# Shaping a minibinder against ribosomal silencing factor RsfS

Target, RsfS from a Pseudomonadales bacterium: MNSTQLSQLAVHALEEMKGQDIVCLNVQELTQITDYMVIVTGTSTTHLRSLAEELTRQVKEAGQAILGDEGRDSAEWILVDLGGVVVHIMLARTRALYSLEDLWNFGSKPGEVPVPPAVKDED

Starting 68-residue minibinder: QKLSYPEKQDFIFTVDVYEKVKDQYSDEELIKQFEKIFKNGFQKEFLKELKKYIYNGNKDEVLEYIKQ

Predicted starting complex, target first:
Amino acid sequence: MNSTQLSQLAVHALEEMKGQDIVCLNVQELTQITDYMVIVTGTSTTHLRSLAEELTRQVKEAGQAILGDEGRDSAEWILVDLGGVVVHIMLARTRALYSLEDLWNFGSKPGEVPVPPAVKDED
Amino acid sequence: QKLSYPEKQDFIFTVDVYEKVKDQYSDEELIKQFEKIFKNGFQKEFLKELKKYIYNGNKDEVLEYIKQ
Repeated sequence: MNSTQLSQLAVHALEEMKGQDIVCLNVQELTQITDYMVIVTGTSTTHLRSLAEELTRQVKEAGQAILGDEGRDSAEWILVDLGGVVVHIMLARTRALYSLEDLWNFGSKPGEVPVPPAVKDED
Repeated sequence: QKLSYPEKQDFIFTVDVYEKVKDQYSDEELIKQFEKIFKNGFQKEFLKELKKYIYNGNKDEVLEYIKQ
């Protein structure tokens, strides 16, 4: 399974578990860590764990190894490393603070300046 | 002082983004852009270490910071 297919499987699994605001970022030109970053918001620490569990279950059923699975104990930010895909499963407040999408935008559009999302600062 | 594993990955990604764009901006402009992106105490610690990397050019030293 190539990284694109793996990212689609990951997004599908997260959608089935009602993950919110799922984005899939192509980071191949920005970093060597992975090919895609998938970012999803969960509504509670229990929901984050459920997203991670179903994701890993479906990936294993597809015959892919899980290279890393970190952060389940606190479940405020869980990272699942699938090799060609790294999945970030986050509470909304954590996602707003760590600005992964702003970093991607800055790195992907040379000469453009990312505008910070104003909506999240007002909550 | 101890970063979680996801925080370490975020910092590595930040360094790689810097390496991608560094030739298009002055160091001062880059620092200003990263200051706008980083909003809390943990990200401000990343910015402090990122500045050391920008001025000193030693990626291995920054990676050792993450391993703590």

The site combined the target's strand residues M37, W77 and L79, loop residues L30 to I33 and Y98, and helical residues L100, L103 and F106. The binder met it mainly with helices 1 and 2. All structures and effects described here were predicted, and none was measured.

## Helices 1 and 2 across the site

The first step paired P6→M in helix 1 with Q33→W in helix 2, and predicted binding was weaker. P6 had rested against target W77 and L79, and Q33 against target F106. The bulkier replacements may have fitted poorly, but the variant could not be placed reliably.

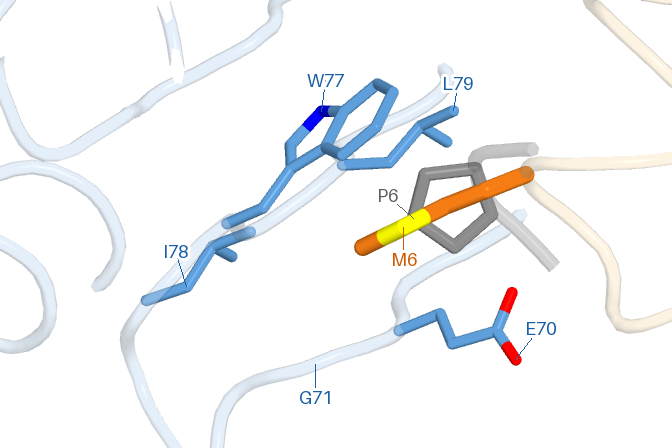
P6→M near target W77 and L79, with the old side chain gray, the new one orange and target residues blue. Here and below, any dashes link polar atoms that lie close in one sampled model; some don't hold up in repeat predictions, and the text doesn't count them.

E7→D and F13→N, both in helix 1, brought a large predicted loss. E7 had hydrogen-bonded to target Y98, while F13 had covered target V27, L30, T31, M37 and L103. No dependable pose emerged, but a shorter acid and a small amide plausibly filled neither role.

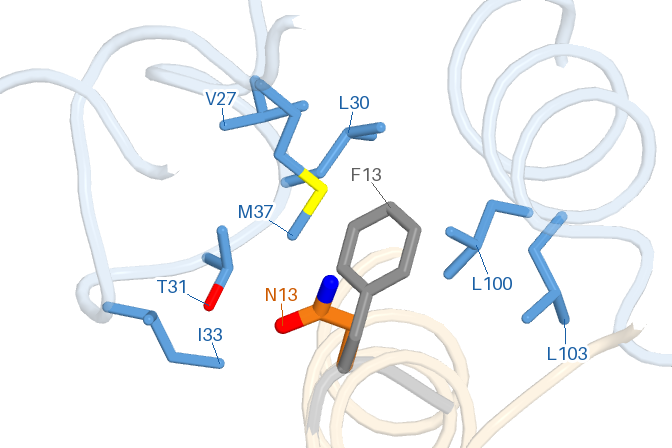
F13→N, laid onto the earlier pose, near target V27, M37 and L103.

With Y25→F in the loop after helix 1 and I37→K in helix 2, the modelled interface deteriorated. Both original residues had touched target F106, and I37 also met target D102 and L103. The pose became uncertain, leaving the missing hydroxyl and the added charge both suspect.

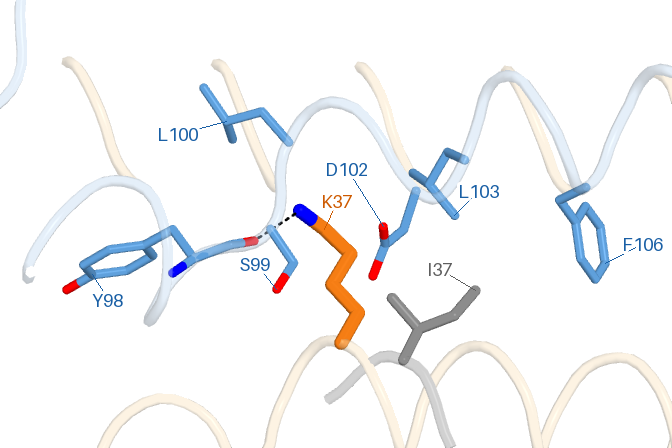
I37→K beside target D102, L103 and F106.

The variant with F13→M and Y25→R was predicted to bind worse. Flexible chains replaced two rings that had lain on hydrophobic target surface, perhaps fitting it less snugly, although their placement was unresolved.

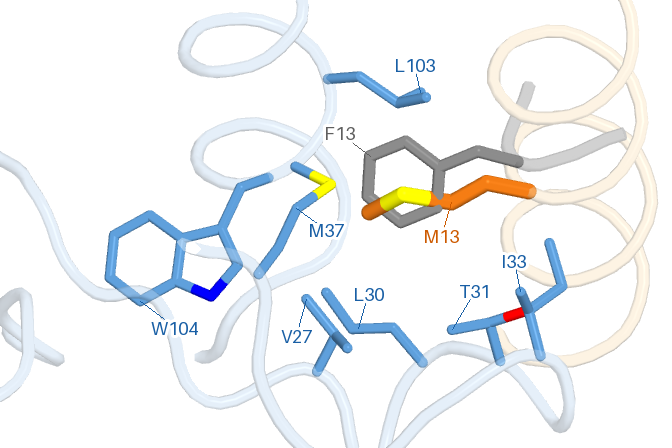
F13→M near target L30, M37 and L103.

Predicted binding was much weaker after P6→A, Y25→H and, in helix 2, F34→Y. F34 had touched target L103 and F106, where a hydroxyl might be hard to bury. Without a trustworthy pose, no swap could be singled out.

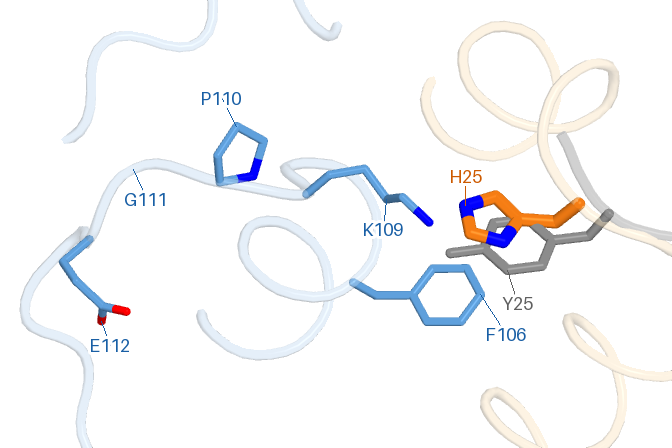
Y25→H near target F106, K109 and P110.

Y5→I and F13→H in helix 1, with K36→R in helix 2, gave a large predicted loss. Y5 had met target E70 and L79, whereas K36 had no lasting contact. Histidine may have been too polar for F13's patch, though the binding geometry was unclear.

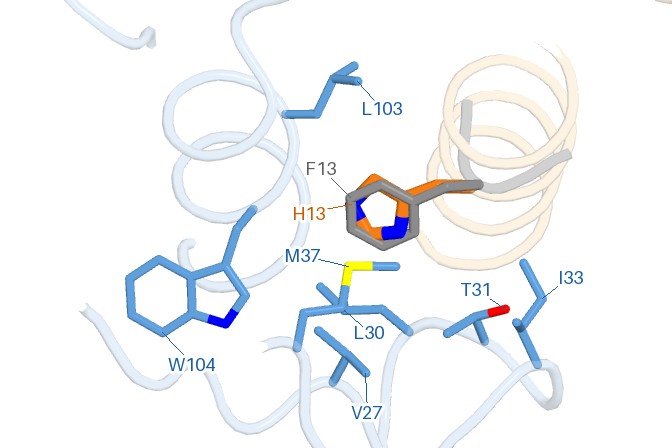
F13→H, laid onto the earlier pose, near target L30, M37 and L103.

The helix 1 swaps I12→V and F13→V made the modelled interface deteriorate. I12 had leaned on target I33. Again no pose was convincing, but both swaps shrank hydrophobic side chains, suggesting that size mattered. The starting sequence remained the best design so far.

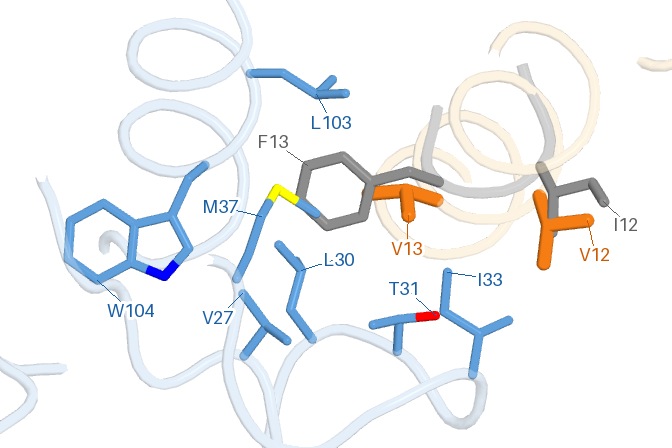
I12→V and F13→V near target I33, M37 and L103.

## Helix 1 and the binder's loops

Q9→H in helix 1 and F42→E in helix 3 produced a predicted gain. Q9 had reached only target L79, while histidine also reached target I33 and V86. Position 42 merely grazed the target before and after, so glutamate may have suited an exposed spot. Both swaps were carried forward.

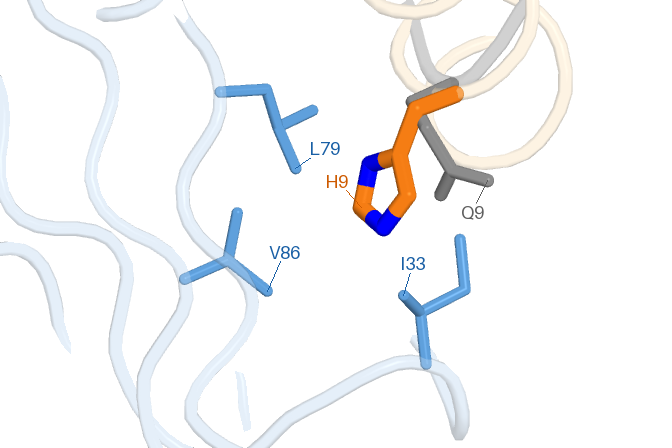
Q9→H beside target I33, L79 and V86.

The next step, Q24→N at the end of helix 1 and K39→L in the loop after helix 2, was predicted to bind worse. N24 still touched target P110, but leucine lost lysine's contact with target L97. Binder K20 also lost a hydrogen bond to the backbone of target E29, which may have contributed.

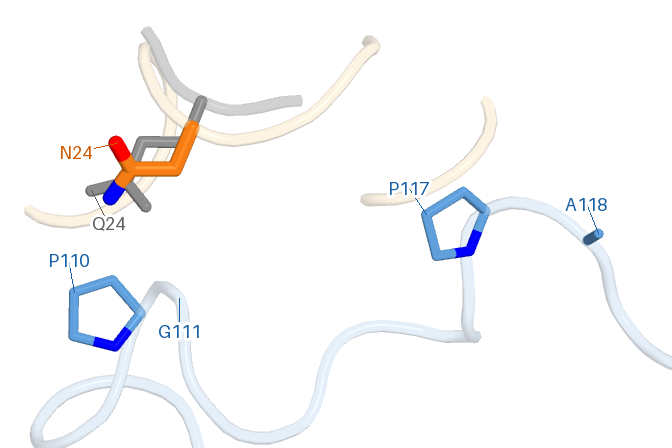
Q24→N beside target P110 and G111.

The modelled interface improved with D10→F in helix 1, Q24→N and the loop swap F38→L. D10 had touched only target W77, whereas phenylalanine spanned target W77, Y98, L100 and L103. N24 and L38 gave up contacts with target P110 and Y98, respectively. Replacing a charge with a ring in this hydrophobic hollow was the likeliest benefit, though it was not tested alone. All three swaps entered the best design so far.

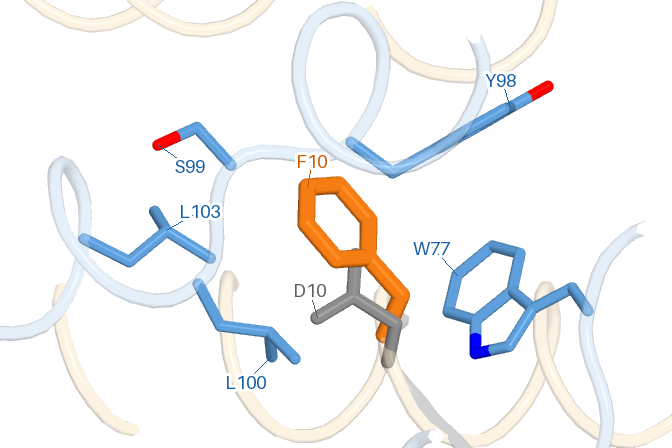
D10→F among target W77, Y98, L100 and L103.

F10→M, D16→N in helix 1 and F34→L together caused a large predicted loss. M10 fell short of target L103, and L34 only brushed target F106. N16 kept the hydrogen bond to target T31, so the two lost rings seemed the likelier cause.

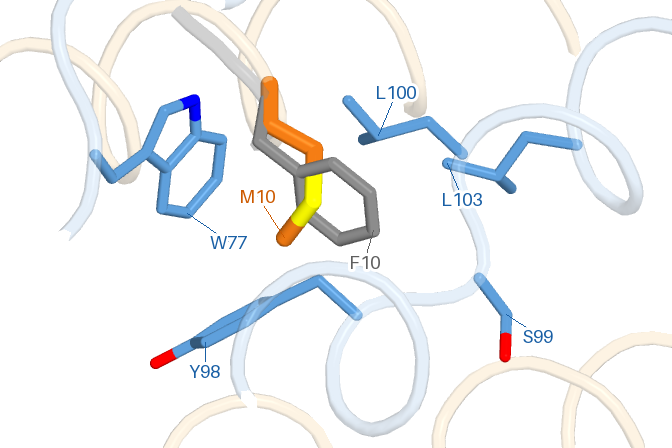
F10→M near target W77, Y98 and L100.

Predicted binding was much stronger after H9→T and the loop swap N40→S. Threonine kept target I33 and L79 but let go of V86. Serine settled against target L97, where N40 had no stable contact, and binder Y25 gained target V113. Smaller side chains may have eased the fit, but these modest changes did not fully explain the gain. This became the best design so far.

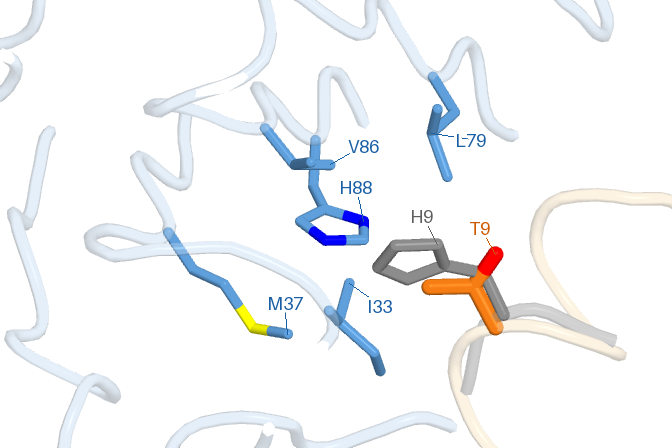
H9→T beside target I33, L79 and V86.

## Helix 1 against target W77, Y98 and L103

The helix 1 pair F10→I and V17→D was predicted to bind far worse. Both original residues had touched target L103. The variant had no reliable pose, but losing a ring and putting a charge beside leucine could each have hurt.

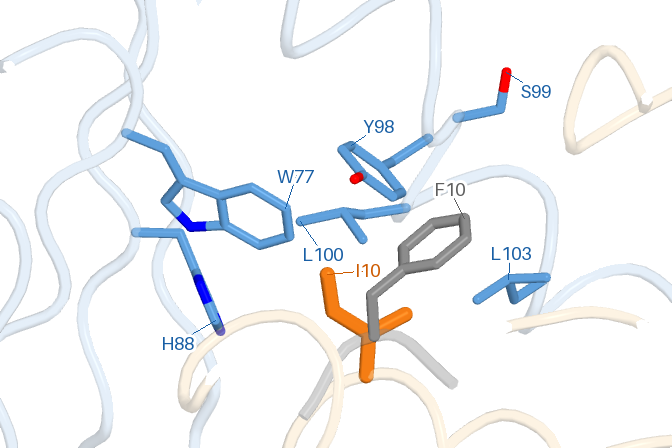
F10→I near target W77, Y98 and L103.

With F13→E and, in helix 3, Q43→L, the modelled interface deteriorated sharply. Glutamate hydrogen-bonded to target H88 and touched M37 and W104, but abandoned the rest of F13's patch. Leucine could not keep Q43's hydrogen bond to the backbone of target L97. The new polar contact apparently did not repay these losses.

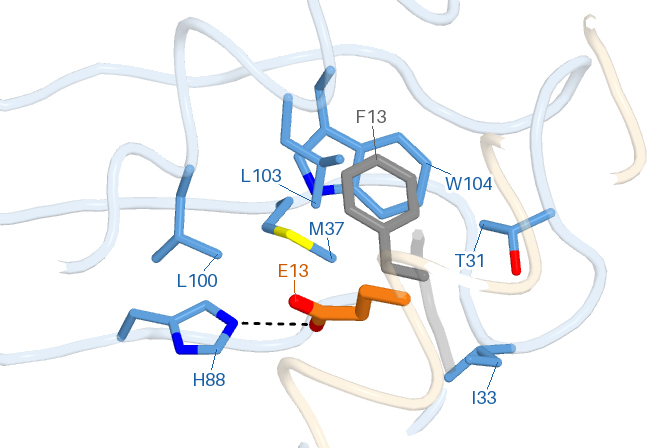
F13→E near target M37, H88 and W104.

A large predicted loss followed F10→Q, K22→R in helix 1 and Q33→K. Glutamine retained only target Y98 and L100, and K33 kept target F106 but lost P114. Position 22 stayed clear of the target, so reduced packing at 10 and 33 was the more plausible explanation.

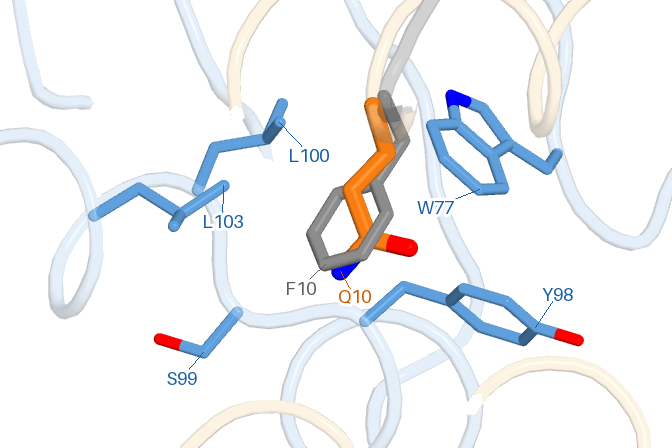
F10→Q near target W77, Y98 and L100.

P6→E and V17→A left predicted binding much weaker. E6 still lay against target W77 and L79, though it brought a charge to that hydrophobic surface. Alanine only skimmed target L103, where valine had packed, possibly leaving a gap.

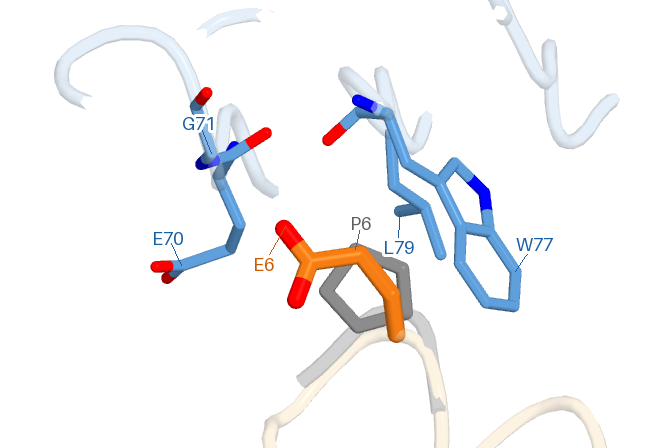
P6→E beside target E70, W77 and L79.

The variant carrying F10→L and Y25→E was predicted to bind far worse. Leucine missed target S99 and L103. Y25 had lain along target F106 and E112 to P114, hydrogen-bonding to the backbone of target K109 and E112. Glutamate held none of these contacts, and may have been repelled by target E112.

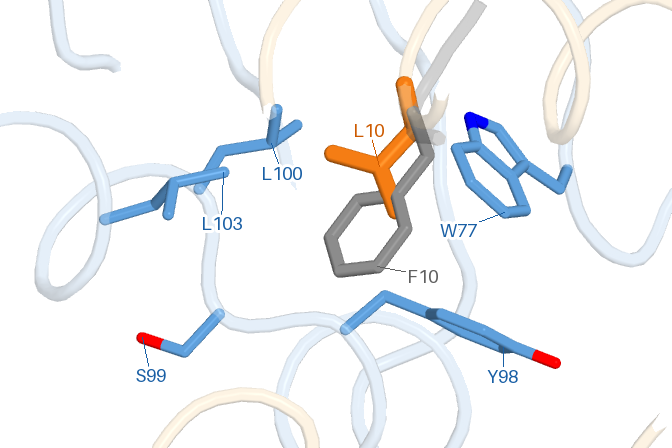
F10→L near target W77, Y98 and L100.

Combining E7→D, F10→L and I12→N also gave a large predicted loss. D7 lost the hydrogen bond to target Y98, L10 kept only target Y98 and L100, and N12 scarcely reached target I33. Shorter or more polar side chains seemed to loosen helix 1 at several points.

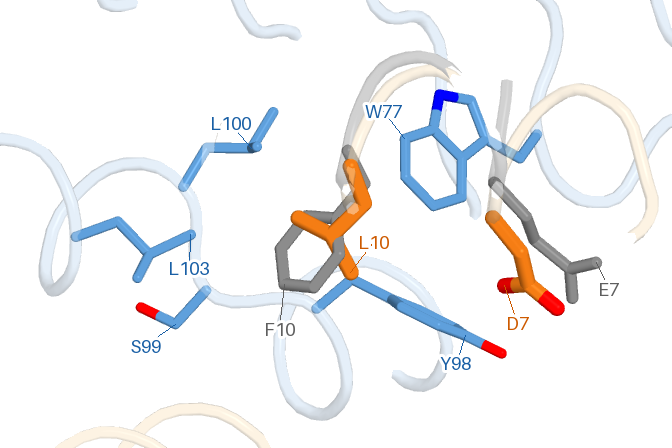
F10→L and E7→D near target W77, Y98 and L100.

## The complex as a whole

The best design overall carried Q9→T, D10→F, Q24→N, F38→L, N40→S and F42→E. It had a confidently modelled interface and was predicted to bind far better than the start.

Its sequence: QKLSYPEKTFFIFTVDVYEKVKDNYSDEELIKQFEKILKSGEQKEFLKELKKYIYNGNKDEVLEYIKQ

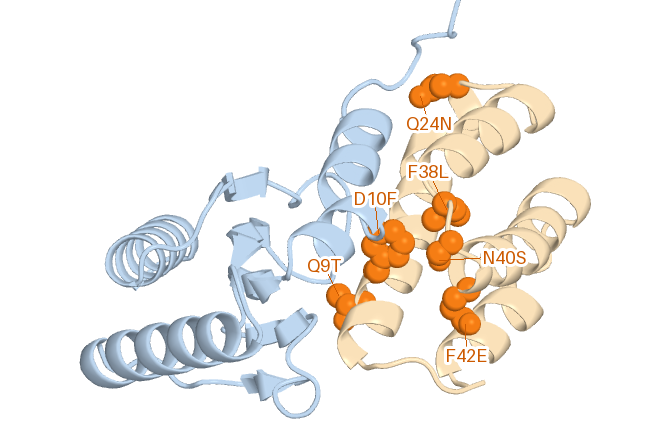
The final complex, with the target pale blue, the binder pale orange and side chains that differ from the start as orange spheres.

Because swaps always came in groups, each position's preference is an inference. The predictions favor phenylalanine at binder position 10, between target W77, Y98, L100 and L103, and at 13, over target V27, L30 and M37. They favor tyrosine at 25, offering both a ring for target F106 and hydrogen bonds to the following loop.

Around these, they favor nonpolar P6, I12, V17, F34 and I37 on the binder, small polar T9 and S40, and E7 and Q43 for hydrogen bonds to target Y98 and L97. They disfavor replacing the three central rings, shrinking the supporting hydrophobic residues, or placing charges against the target's nonpolar surface.